Binding a strand edge and its neighboring helices on a thioesterase

An exposed β-strand offers backbone hydrogen bonds that water satisfies too, so a binder must pair with it while also fitting the side chains nearby. On this thioesterase from Actinomycetes, the site combined such a strand with helical and loop surface, mixing nonpolar groups with charged ones. All structures and binding effects described here were predicted by computation, and none was measured.

Target sequence: MTHRDAFNAALAHLVPQAHRMGVRAVELEPGRIACRVPLDGNGNHIGTMYAGVLFTVAEVLGGGICLPSFDLTRYYPVVRSVRIDFTKPARTDVVAEAALDGIEAIRTEVQAHGRADFTLNATLRDTTGIVVASTEGAYQLRAR

Starting binder, a 63-residue minibinder: QKEFKTRKEAEEFFAKYSGKLKNLEEFEEWLQDYLEVMEQLGFPSVTVEFKVNDDGSVVVTSV

Computed backbone of the complex, before any changes:
Amino acid sequence: MTHRDAFNAALAHLVPQAHRMGVRAVELEPGRIACRVPLDGNGNHIGTMYAGVLFTVAEVLGGGICLPSFDLTRYYPVVRSVRIDFTKPARTDVVAEAALDGIEAIRTEVQAHGRADFTLNATLRDTTGIVVASTEGAYQLRAR
Amino acid sequence: QKEFKTRKEAEEFFAKYSGKLKNLEEFEEWLQDYLEVMEQLGFPSVTVEFKVNDDGSVVVTSV
Repeated sequence: MTHRDAFNAALAHLVPQAHRMGVRAVELEPGRIACRVPLDGNGNHIGTMYAGVLFTVAEVLGGGICLPSFDLTRYYPVVRSVRIDFTKPARTDVVAEAALDGIEAIRTEVQAHGRADFTLNATLRDTTGIVVASTEGAYQLRAR
Repeated sequence: QKEFKTRKEAEEFFAKYSGKLKNLEEFEEWLQDYLEVMEQLGFPSVTVEFKVNDDGSVVVTSV
């Protein structure tokens, strides 16, 4: 079972709201994540995706990117702060993607001190490749 | 819904009522309302910054 398949199988339990929206990881590897959310069921009557849906697909990236690299039976990620920029209306399905460098340093810090901060910056694109939103997120991995 | 004539008027109103959010769900509702207003005013780019406290409450720190 791939990390992507494991994340998607667990999503109903881990983030029920994201699961109900149809959020799915389409890529999940050490240091890389992409999640897709459908417009269908998540848009207003004029066909624009709700902002809460855009926020949710971006937010799950912080937890999901931890799965390939950290023991989530011992550690858990939390969001600390986010700056989100909405730049264009989203009128299609959306893919949110992010990358994370420095995984070994994060692992060392959380093992030594019970918590480790990391930054995750996401780009959200519609199906034509246009950026509709972006985030700069501060996250923390914590010992249970 | 409240009507606003300028972007600044809407920003001031939403900033005033942003510091009382119990959790991310309330923040998402606040955010949806804010973006609907900004869309009615012409929807340029919109930036929001927030922090999540240890108790799960949310503070909007910039609009």

In the starting model, the binder's first strand paired with the target backbone at R80, V82, I84 and F86, while its second helix lay against target Y50, A51, F55 and F86. Each mutant was built on the incumbent, the best design so far, and compared with it. Residues below belong to the binder unless assigned to the target.

1. With L24M, T47S, E49Q and F50Q, predicted binding was far weaker. The mutant had no reliable pose, so its contacts could not be read. F50, on the pairing strand, had rested against target F55 and V82, and a polar amide there was a plausible liability, although any of the edits could have contributed.

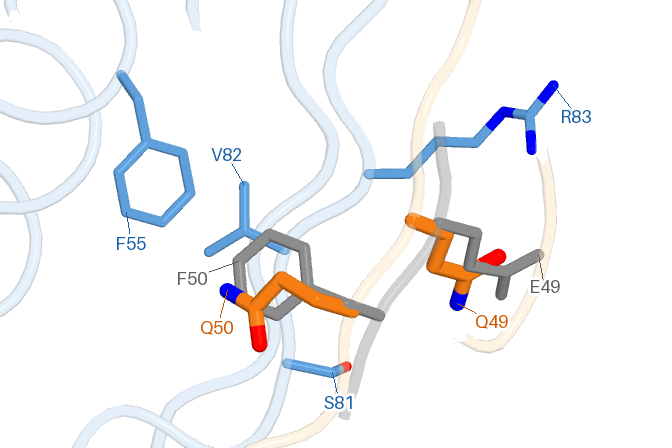
F50Q and E49Q near target F55, S81, V82 and R83, with old side chains gray, new ones orange and target residues blue. Throughout, dashed lines are the polar contacts of just the one model drawn; the text goes by what most predictions agree on, which may be fewer bonds.

2. L35V alone was predicted to be helpful, and the mutant became the incumbent. Valine kept this helix position's contacts with target A51 and F86. Meanwhile L31 shifted from target A51 to F55, V46 met target F86, and L24 slipped off target F55. The shorter side chain probably let the helix settle differently against the nonpolar surface.

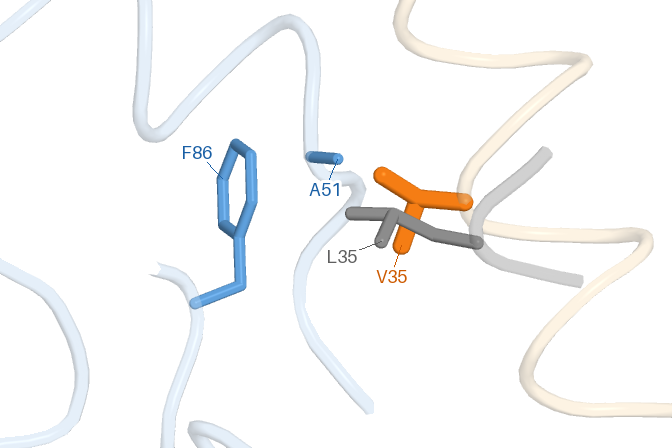
L35V beside target A51 and F86.

3. E39R, P44D and E49S together gave higher predicted affinity and were carried forward. R39 in the helix and D44 in the following loop only grazed the target around T87 and K88. S49 stayed against target R83 but gave up the glutamate's salt bridge. These contacts did not explain the gain.

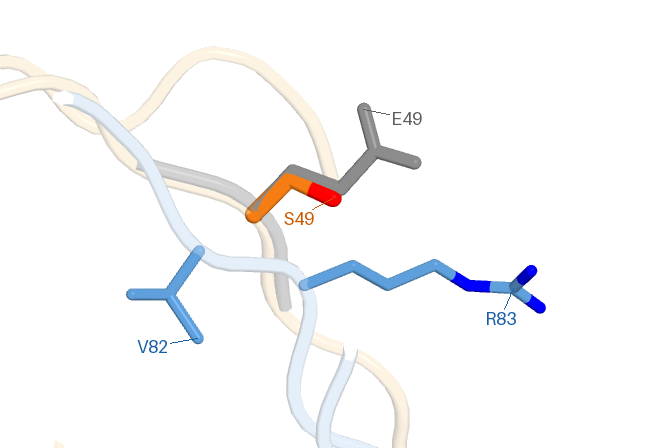
E49S beside target V82 and R83.

4. The predicted effect of E28D was strongly negative. Aspartate preserved the hydrogen bond to target Q17 and the contact with target G52, but no longer reached target F55. Contacts gained elsewhere did not compensate. Removing a methylene probably uncovered part of that ring and drew the charge closer to the helix, where aspartate is also less favorable.

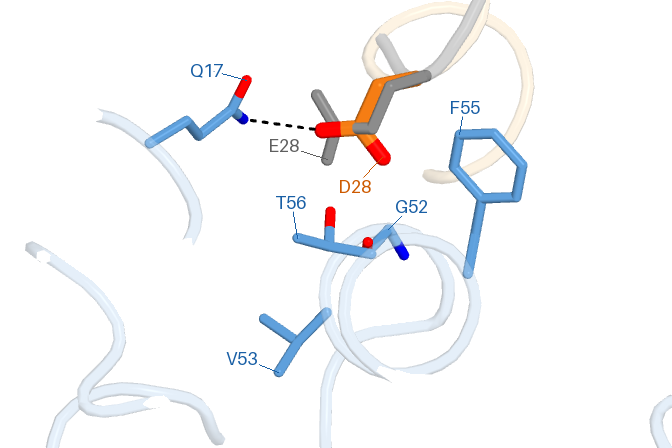
E28D among target Q17, G52, F55 and T56.

5. Combining F27Y, L31A and D44E lowered predicted affinity sharply. Y27 still lay on target F55, and E44 reached target K88 and P89. Alanine, however, lost the leucine's contacts with target F55 and F86. A cavity between the helix and those rings was a likely cause, though L31A was not tested alone.

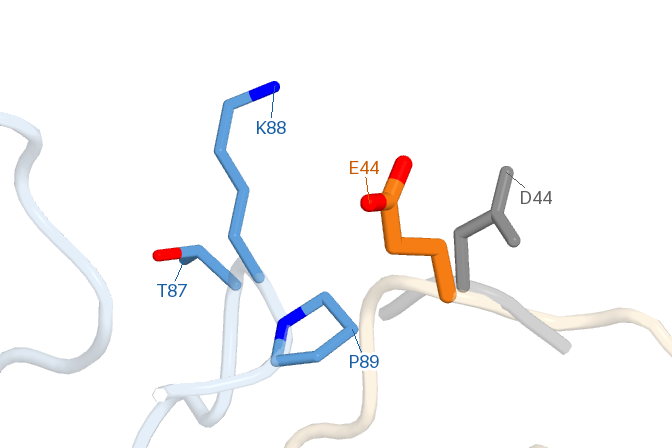
D44E near target T87, K88 and P89.

6. Predicted binding was stronger with E11Q, E28M and S45D, which entered the incumbent. Q11, in the first helix, had no lasting target contact, and D45 remained peripheral. M28 surrendered the hydrogen bond to target Q17 but covered target G52 and F55. Read alongside E28D, this suggested that nonpolar cover mattered more here than the polar bond.

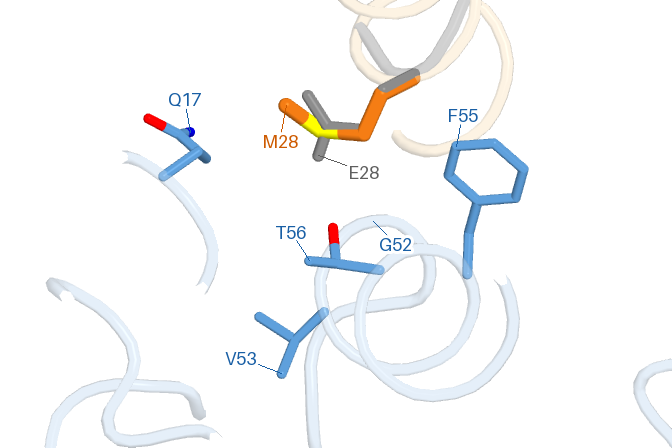
E28M among target Q17, G52, F55 and T56.

7. L31V, V46Y and K51V were predicted to be very harmful as a set. V31 touched target F86 but fell short of target F55, and V51 largely withdrew from target S81. Y46 kept its backbone bond and packing with target F86. Shortening residue 31 was again a suspect, although tyrosine's bulk could also have been costly.

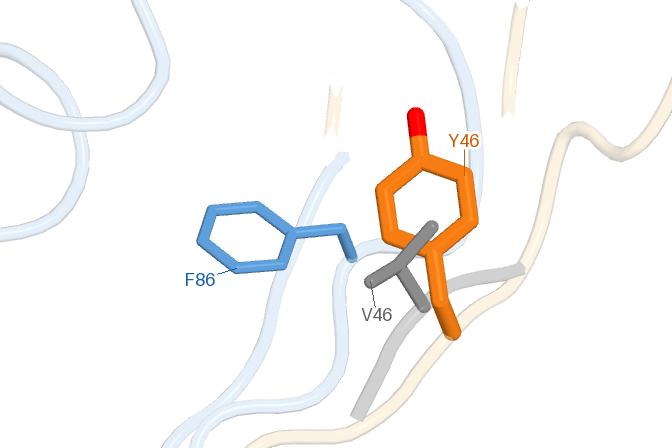
V46Y beside target F86.

8. Q32H, V35T and K51M left predicted binding essentially unchanged, so the incumbent stood. H32 stayed on target Y50 without the glutamine's hydrogen bond to the backbone of target G52. Threonine, shaped much like valine, still met target A51 and F86, and M51 still met target S81. Preserved packing apparently sufficed.

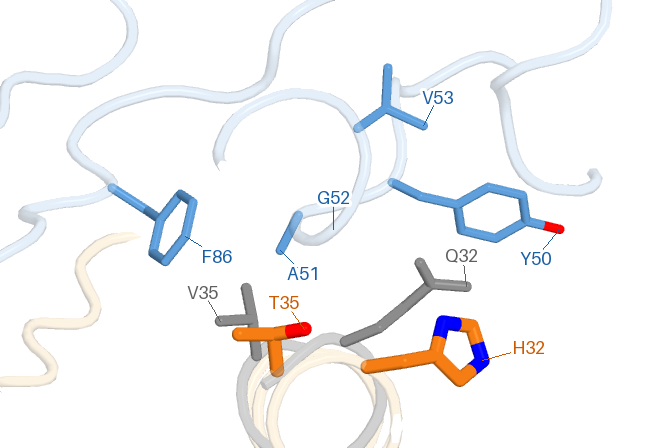
Q32H and V35T near target Y50, A51, G52 and F86.

9. The mutant carrying R39E, V48L and D54E had weaker predicted binding. Residue 39 lost the contact that arginine had by then formed with target P89. L48 added packing against target I84 and F86, while E54 bridged to target R115 and R142 instead of R80 and R142. Charge reversal near target K88 did not evidently help, and crowding by leucine was possible, but the cause remained unresolved.

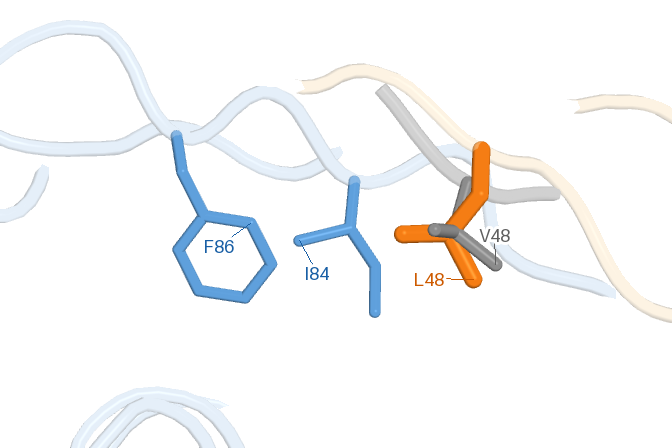
V48L beside target I84 and F86.

10. On its own, D54E was predicted to be harmless, with no gain to justify keeping it. The longer loop residue retained the salt bridge to target R142 and lost the one to target R80. That bridge therefore seemed dispensable, and suspicion for the preceding loss shifted toward R39E or V48L.

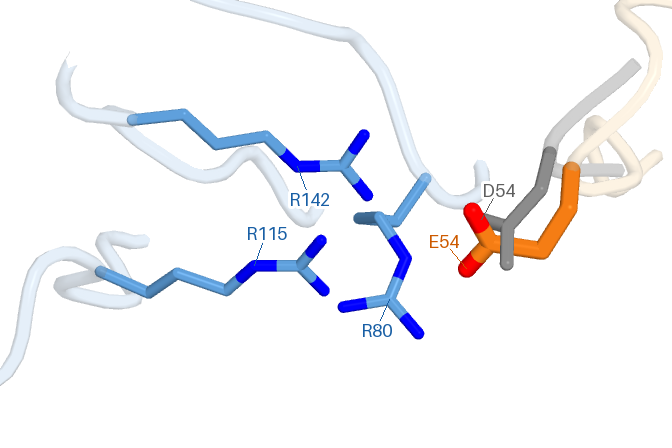
D54E near target R80, R115 and R142.

11. Predicted affinity was much lower after M28S, Q32F and R39F. Serine scarcely reached target G52 and F55. F32 kept target Y50 but lost its hold on target G52, and F39 left target P89. All of these thinned the helix's contacts, and the small polar residue at 28 recalled E28D.

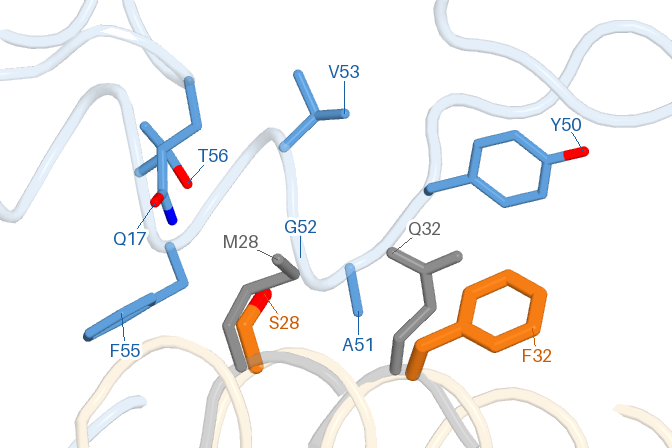
M28S and Q32F near target Y50, G52 and F55.

12. V46Q, S49I and F50Y had a large negative predicted effect. Their backbone pairing survived, with Q46 still against target F86 and I49 against target R83. Y50 kept target F55 but lost side-chain contact with target V82, and D54 lost its bridge to target R142. Polar groups at 46 and 50 may have been costly to bury against these nonpolar partners.

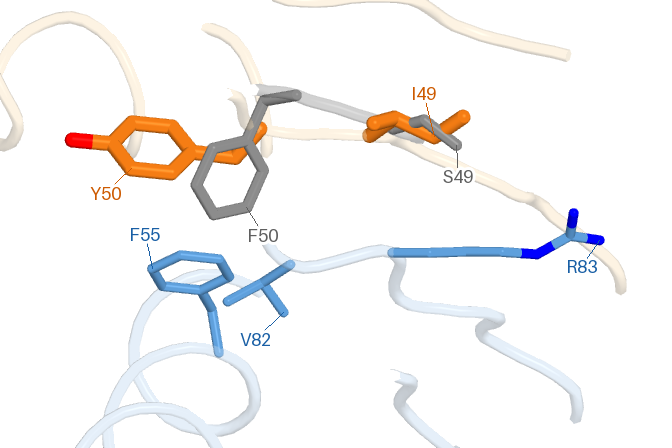
F50Y and S49I near target F55, V82 and R83.

13. Y17K, L24F, M28V and V58I raised predicted affinity, giving a new incumbent. K17 and I58 made no persistent target contact. Where leucine had only brushed the surface, F24 lay against target F55 and V79, and V28 maintained contact with target G52 and F55. Extended nonpolar cover plausibly accounted for the gain, though no edit was isolated.

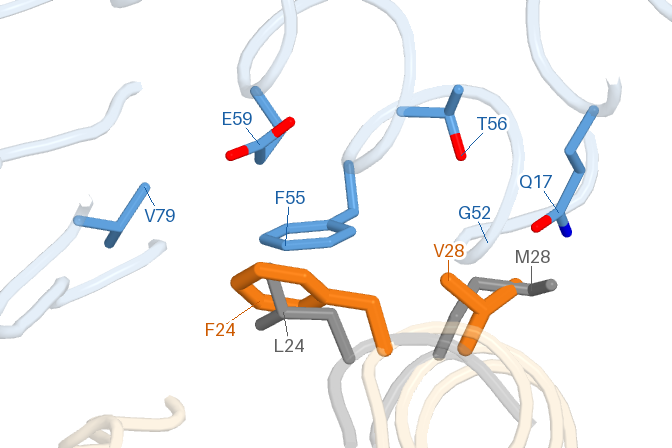
M28V and L24F near target G52, F55, E59 and V79.

14. The predicted effect of D44H was neutral, and it was not adopted. Histidine merely skimmed target F86, T87 and K88, and both it and R39 lost contact with target P89. This edge of the interface appeared to contribute little.

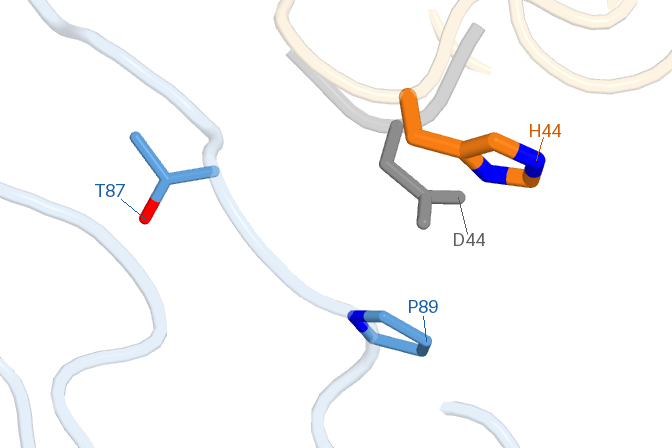
D44H near target T87 and P89.

15. L31P, E36V, D44N and F50W made predicted binding much weaker. No dependable pose emerged. L31 had spanned target A51, F55 and F86, and proline would be expected both to remove that cover and to disrupt the helix. Tryptophan may also have been too large for the space beside target F55 and V82.

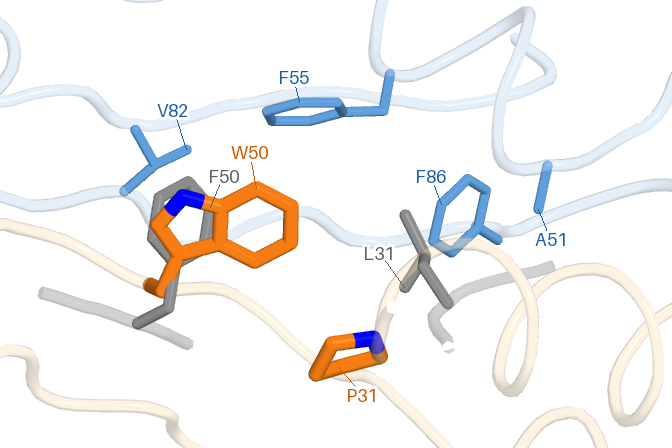
F50W and L31P, overlaid on the incumbent's pose, near target A51, F55, V82 and F86.

16. Predicted affinity held about level with V35T, E36G, T47I and F50L, and the incumbent remained. T35 kept its partners, and G36 made no steady contact. I47 still lay on target R83 and D85 without the hydrogen bond to the latter. L50 retained target F55 and V82, suggesting that this position needed a fitting hydrophobe but not necessarily a ring.

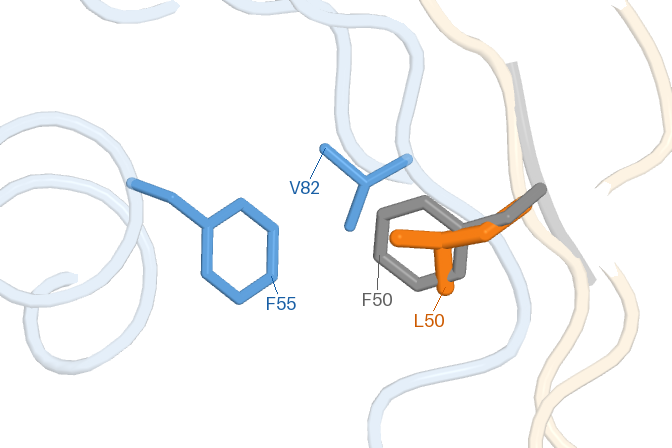
F50L beside target F55 and V82.

17. Q1M, E29S and V46I were predicted to be harmless but brought no advantage, so they were dropped. Residues 1 and 29 did not engage the target. Isoleucine, nonpolar and β-branched like valine, reproduced the backbone bond and packing with target F86.

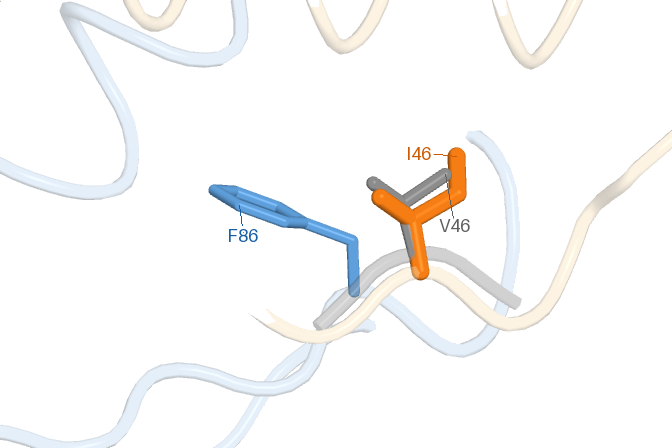
V46I beside target F86.

18. With S18G, V46I and D54E, predicted binding was again comparable, and the incumbent was kept. G18 had no steady target contact, and I46 behaved as before. E54 formed a salt bridge to target R142, which aspartate now hardly reached, yet this brought no net benefit. Such exposed ion pairs often barely repay their loss of hydration.

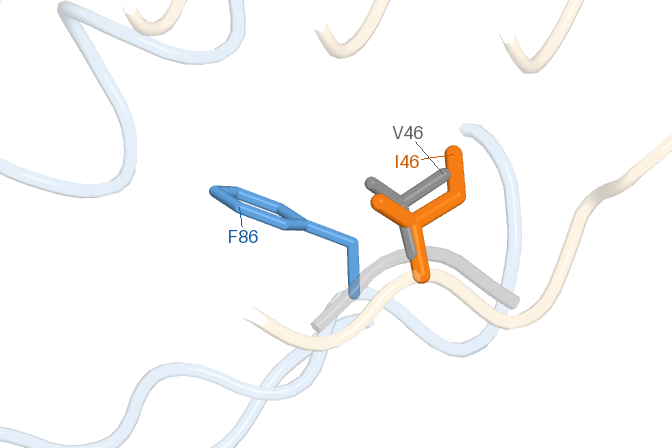
V46I against target F86.

The best design was mutant 13, which had a confidently modelled interface and far stronger predicted binding than the start. It carried E11Q, Y17K, L24F, E28V, L35V, E39R, P44D, S45D, E49S and V58I.

Final sequence: QKEFKTRKEAQEFFAKKSGKLKNFEEFVEWLQDYVEVMRQLGFDDVTVSFKVNDDGSIVVTSV

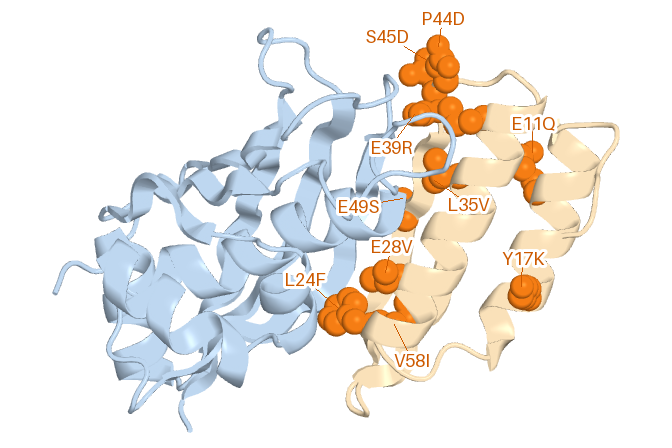
The final complex, with the target pale blue, the binder pale orange and side chains that differ from the start as orange spheres.

For this target, the predictions favored a paired strand backed by a nonpolar helix face. Binder residues 46, 48, 50 and 52 supplied the backbone bonds, while 24, 27, 28, 31 and 50 surrounded target F55. The favored side chains were phenylalanine at 24, methionine or valine at 28, leucine at 31, valine at 35 (with threonine tolerated), valine or isoleucine at 46, and phenylalanine or leucine at 50. Salt bridges and side-chain hydrogen bonds around the rim appeared more negotiable.

The clearest edit to avoid was aspartate at 28. On the weaker evidence of combined edits, the predictions also disfavored serine there, smaller residues or proline at 31, and polar or oversized side chains at 46 and 50.